Student: The target is a DUF1934 domain-containing protein from Eubacteriales.

Target sequence: MTKDVMIRIKGLQYAEGQEADTTDLMLPGQYFERDGLNFVKYDEIMEEDGEKIRNLLKFNDRQFTVIRRGSMESTMTFEKGKKHRSLYRTPFGNLEIGTFATRLLILKSDEKIRIEADYDLELNGSHAAENRIAITIQSVKKA

Starting minibinder: MSLEEAYRLGEIVGGIPYEDPMIFRAVVNYLRREYEEFKKENDNEEEIEEFKEVVEYAERLLREMERRRRR

The two are predicted to dock like this:
Amino acid sequence: MTKDVMIRIKGLQYAEGQEADTTDLMLPGQYFERDGLNFVKYDEIMEEDGEKIRNLLKFNDRQFTVIRRGSMESTMTFEKGKKHRSLYRTPFGNLEIGTFATRLLILKSDEKIRIEADYDLELNGSHAAENRIAITIQSVKKA
Amino acid sequence: MSLEEAYRLGEIVGGIPYEDPMIFRAVVNYLRREYEEFKKENDNEEEIEEFKEVVEYAERLLREMERRRRR
Repeated sequence: MTKDVMIRIKGLQYAEGQEADTTDLMLPGQYFERDGLNFVKYDEIMEEDGEKIRNLLKFNDRQFTVIRRGSMESTMTFEKGKKHRSLYRTPFGNLEIGTFATRLLILKSDEKIRIEADYDLELNGSHAAENRIAITIQSVKKA
Repeated sequence: MSLEEAYRLGEIVGGIPYEDPMIFRAVVNYLRREYEEFKKENDNEEEIEEFKEVVEYAERLLREMERRRRR
């Protein structure tokens, strides 16, 4: 994997019998390894006000964590068959988030990483949605 | 869910500038379901209407978020 990478993120959500395409992003970022873990950093710029959301992806072959910092702060961890809980913090209040991954796929090659997760999302202990995310991290090569 | 808790969720979604669409949509769906349960368990028509107003507010914000997204 090169240090400079291109990241594509797709997200789908199912709730109340409706499917919504909630996320489709393609962004540059940075890849690095430390202590047997893989890390990807990227920033999102909000179009309306230029505010930045900083993202850190952290993963091995069994677990995938997304750390987001903007006007809110969240840490979401995905592990097949295990529920993880965290606090979604905002200036307007906090929300307990639960994730239960029913499927997690992490595939790494020399030039490409693919992460897929299917998970149930809970808010304050109650089921709220069924989500799918797919992330592709591609090495940026010299022509 | 209590009416006070519903108002608190309304404040969270109203205060976030759409930074996390998957969470935002999930909150709206959660509020919708909790409203249906609130109607079943409560006789106070003013409180039922107040809860309904929170749901409708959150739904307007969701429509606005979806309108802002690029295709």

Tutor: All structures and outcomes here are computational predictions, untested by experiment.

Student: With the starting binder as the template, what does Y30K do?

Tutor: Predicted binding is essentially unchanged. Binder Tyr30, in helix 2, rests against target Leu123 and Ser126. Lysine still lies along Leu123 and adds hydrogen bonds to its backbone and to Ser126, which may compensate for the missing ring. The template keeps tyrosine.

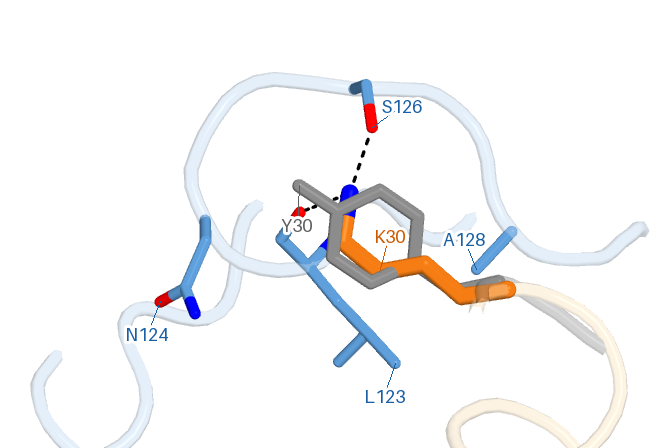
Y30K near target Leu123 and Ser126, with the old side chain gray, the new one orange and target residues blue. Dashes in these pictures mark polar contacts in a single prediction; the description keeps to bonds found in a majority of the models.

Student: What about R69N?

Tutor: It reduces predicted binding. From helix 3, binder Arg69 hydrogen-bonds to the backbone of target Asp21 and Thr22. Asparagine makes no lasting contact, probably because it is too short to reach that strand.

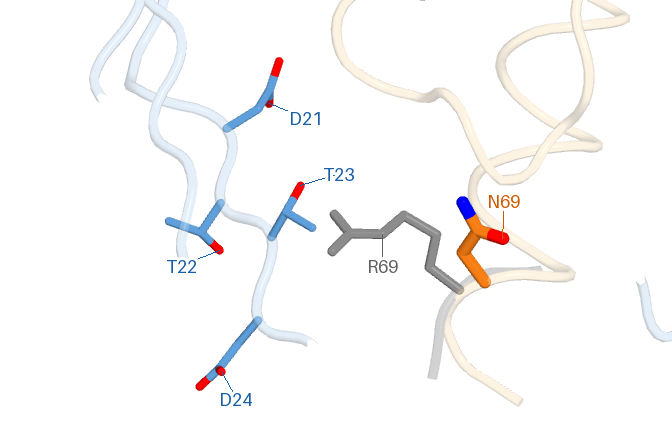
R69N near target Asp21 and Thr22.

Student: And P21N?

Tutor: Predicted binding is reduced. Both side chains touch target Thr22, so the contacts explain little. Proline's rigidity may help shape the start of the binder's helix 2.

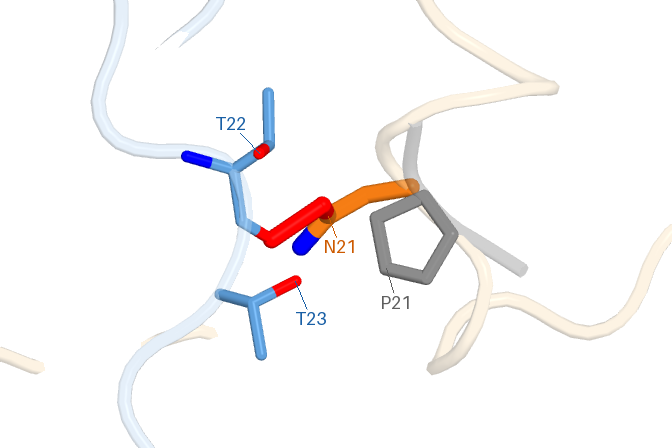
P21N beside target Thr22 and Thr23.

Student: How does M22F fare?

Tutor: Modelled binding is reduced. Binder Met22 sits against target Gly11, Thr22 and Asn131, with a backbone hydrogen bond to Gln13. Phenylalanine keeps that bond but trades Thr22 and Asn131 for Leu12, Gln13 and Thr23, while neighboring binder Arg25 loses contact with target Gln13 and Ala20. A broad, rigid ring may fit awkwardly here.

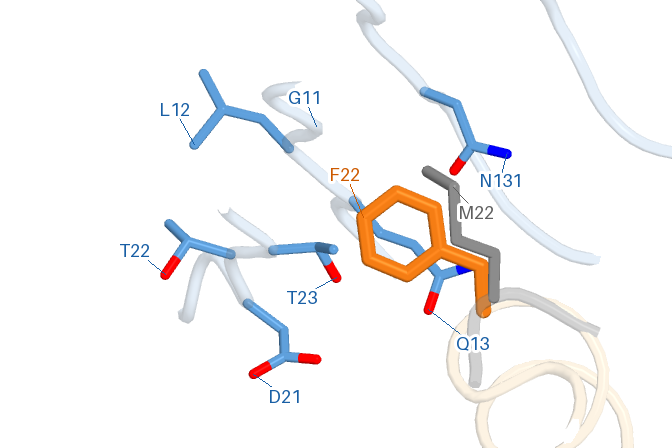
M22F among target Gly11, Gln13, Thr22 and Asn131.

Student: What happens with I23V?

Tutor: This design has reduced predicted binding. Binder Ile23 nestles against target Tyr88, Ile97 and Leu121. Valine, one carbon smaller, no longer reaches Leu121 and presumably fills this hydrophobic patch less well.

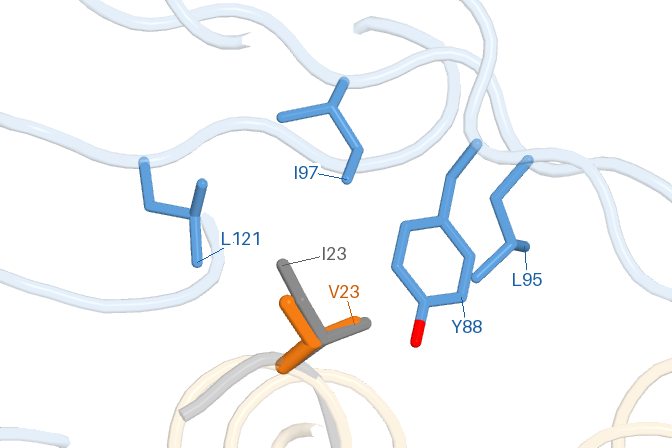
I23V facing target Tyr88, Ile97 and Leu121.

Student: What about I12T/R33A/R68Q/R69I?

Tutor: Predicted binding is sharply reduced, and the binder cannot be placed reliably. In the template, Ile12 touches target Gly93, Arg33 bonds to the backbone of target His127, Arg68 pairs with target Glu48, and Arg69 holds the target strand at Asp21. Hydrophobic bulk and positive charge are removed together, so no single substitution can be blamed.

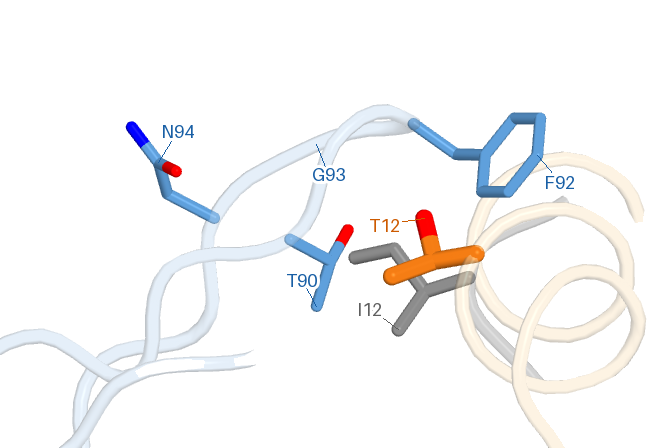
I12T near target Thr90, Phe92 and Gly93.

Student: And I12L/E19K/M22K/R32A?

Tutor: Here predicted binding is reduced. Binder Leu12 only grazes the target loop around Gly93, and Ala32 loses arginine's salt bridge to target Glu16. Binder Lys22 keeps the backbone bond to target Gln13 but gives up methionine's packing partners. Binder Lys19 exchanges hydrogen bonds to target Ser71 for salt bridges to Asp49 and Glu51. This design cannot separate those gains and losses.

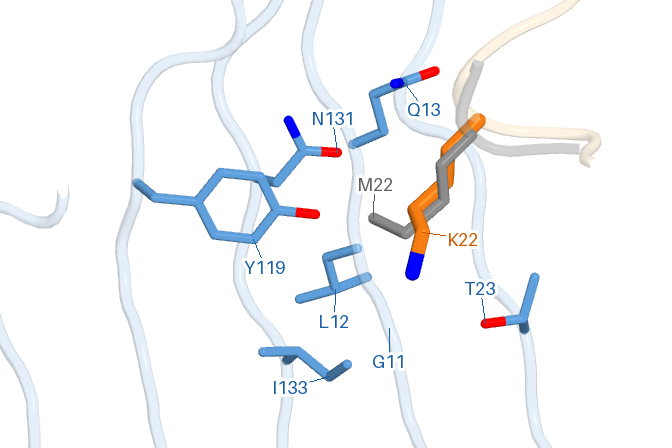
M22K near target Gly11, Gln13 and Asn131.

Student: What does M22I do?

Tutor: It leaves predicted binding about the same. Isoleucine retains the backbone bond to target Gln13 and contact with Thr22, though not Gly11 or Asn131. Those lost contacts appear dispensable, so the template's methionine is not the only workable choice.

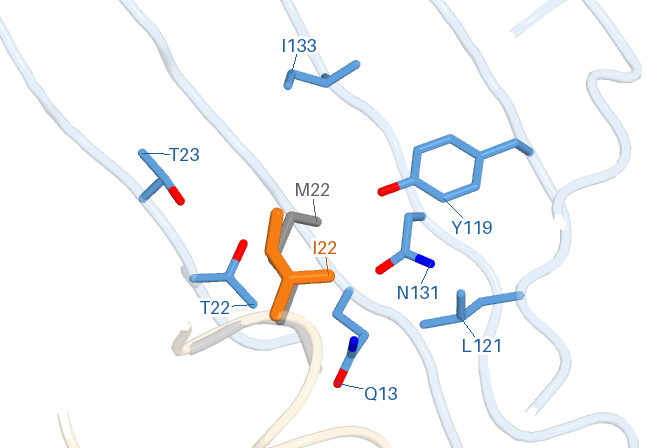
M22I near target Gln13, Thr22 and Asn131.

Student: And I12K?

Tutor: Predicted binding is greatly reduced, with no dependable placement of the binder. Its Ile12, in helix 1, meets target Gly93 in a loop flanked by Phe92 and Leu95. A charge is probably costly against that largely nonpolar surface.

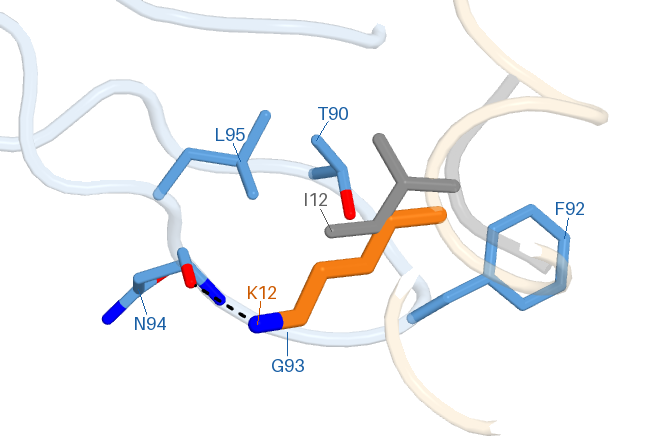
I12K by target Phe92, Gly93 and Leu95.

Student: How about E11K/M22K/R33Q/R69K?

Tutor: Overall, predicted binding is unchanged. Binder position 11 only brushes target Phe92 either way, and Lys22 and Gln33 preserve the hydrogen bonds to target Gln13 and His127. Binder Lys69 forms a salt bridge with target Asp21 and still bonds to the Thr22 backbone, suggesting that a long, positive side chain can do what asparagine cannot. The template stays.

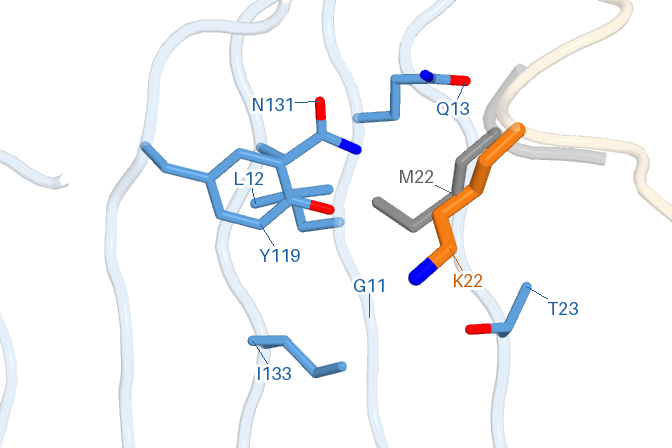
M22K beside target Gln13, Thr23 and Asn131.

Student: What happens with P17H/E19F/D20H/A26K?

Tutor: There is a large reduction in predicted binding, and no reliable complex emerges. The template's Pro17, Glu19 and Asp20 lie in the loop between its first two helices, where Glu19 bonds to target Ser71 and Asp20 pairs with target Arg68. Binder Ala26 lies close to target Leu121 and Leu123. Lost polar contacts, an altered loop or crowding by lysine could each contribute.

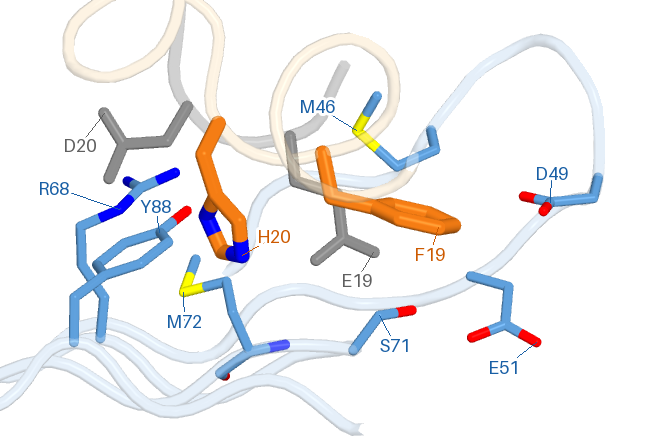
E19F/D20H, with the variant overlaid on the template's pose, near target Met46, Arg68, Ser71 and Tyr88.

Student: What about E19K alone?

Tutor: Predicted binding is improved. Binder Lys19 gives up glutamate's hydrogen bonds to target Ser71 but forms salt bridges with Asp49 and Glu51. It keeps the packing against target Met46 and Ile53 and the backbone bond to Arg68. A positive charge seems to suit this acidic patch, so the earlier design containing E19K probably suffered from its other substitutions. This becomes the template.

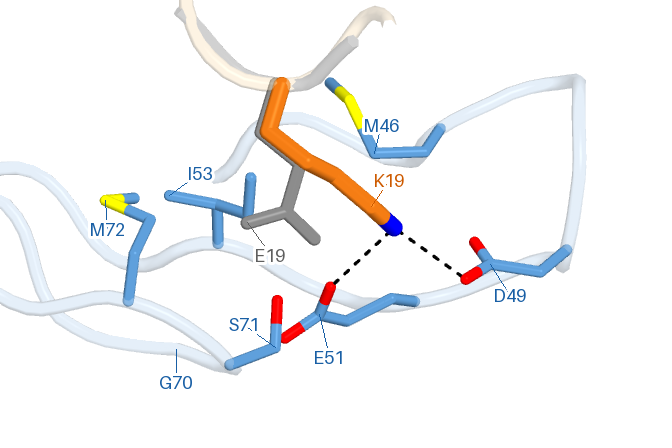
E19K near target Met46, Asp49, Glu51 and Ser71.

Student: And E11K on that template?

Tutor: Predicted binding stays about level. Glutamate and lysine both merely skim target Phe92, so charge here seems to matter little. The template retains Glu11.

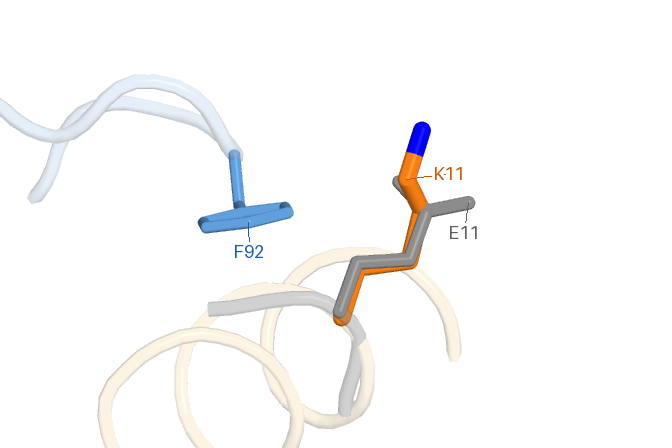
E11K beside target Phe92.

Student: What does Y18N/D20I/N29V/Y30H do?

Tutor: It strongly reduces predicted binding. Binder Ile20 still touches target Tyr88 but loses aspartate's hydrogen bond to it and the salt bridge to target Arg68. Binder Lys19 also loses its backbone bond to that arginine. Binder Asn18 and His30 keep their predecessors' partners, while Val29 adds target Glu16 and Gln18. Losing Asp20 is a plausible cause, though it is never changed alone.

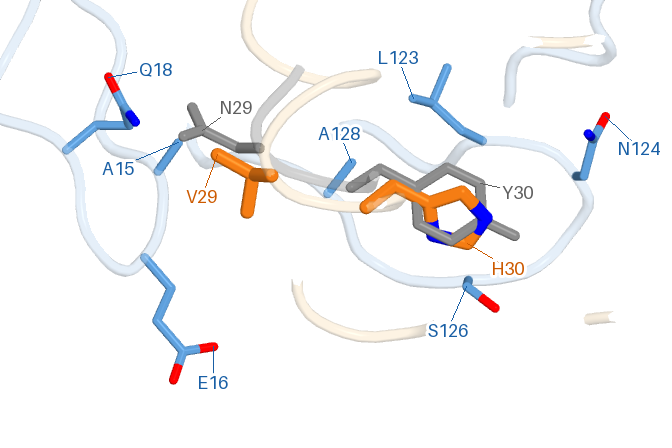
Y30H and N29V near target Ala15, Glu16, Leu123 and Ser126.

Student: How about G15L/I16L/V27L/R33Q?

Tutor: This design improves predicted binding. Where binder Gly15 hardly reaches target Phe92, leucine packs against Met72, Pro91 and Phe92. Binder Leu16 keeps target Met72 and Tyr88 but releases Thr90 and Phe92, and Leu27 adds target Leu95 to valine's contact with Leu123. Binder Gln33 preserves the bond to target His127, and Arg8 gains hydrogen bonds to the backbone of target Phe92 and Asn94. Fuller hydrophobic coverage is a likely reason, but the credit belongs to the set, which all enters the template.

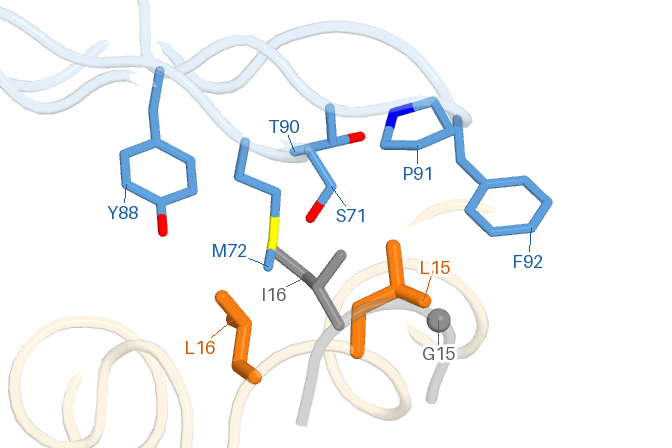
I16L and G15L by target Met72, Tyr88, Pro91 and Phe92.

Student: And E5K/L9M/I12K/M22Q?

Tutor: Predicted binding is much reduced. Binder Ile12 contacts target Thr90, Phe92 and Leu95 in this template, whereas lysine keeps only Phe92, and binder Arg8 loses its hold on that loop. Binder Gln22 hydrogen-bonds to target Thr22 but leaves Met76 and Asn131, while positions 5 and 9 remain peripheral. Given its effect alone, I12K is the leading suspect.

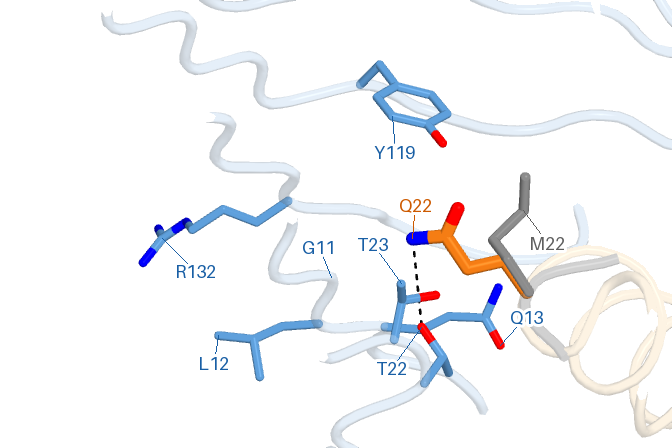
M22Q near target Gln13, Thr22 and Thr23.

Student: Which design is best overall?

Tutor: The template carrying G15L/I16L/E19K/V27L/R33Q. Its predicted binding is greatly improved over the start, and its interface is modelled with confidence.

Final sequence: MSLEEAYRLGEIVGLLPYKDPMIFRALVNYLRQEYEEFKKENDNEEEIEEFKEVVEYAERLLREMERRRRR

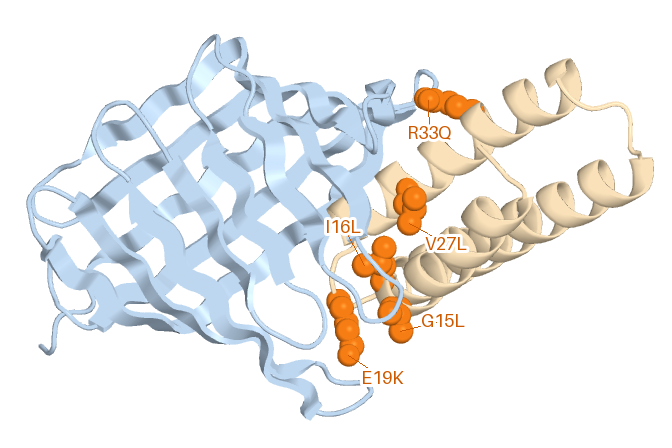
The final complex, with the target pale blue, the binder pale orange and side chains that differ from the start as orange spheres.

Student: So what does this target want from a binder?

Tutor: The predictions favor hydrophobic coverage of target Met72, Tyr88, Phe92, Leu95 and Leu123. Binder Ile12 and Ile23 supply part of it, joined by leucines at 15, 16 and 27, which are supported only as a group with Gln33.

Around that patch, they favor binder Lys19 facing target Asp49 and Glu51, and a long, positive side chain at 69 reaching target Asp21 and Thr22. Binder Pro21 is worth keeping, as, less certainly, is Asp20 beside target Tyr88 and Arg68. Binder position 22 accepts methionine or isoleucine, while 11 and 30 tolerate lysine.

The predictions argue against lysine at binder position 12, phenylalanine at 22, shrinking Ile23 to valine, and asparagine at 21 or 69.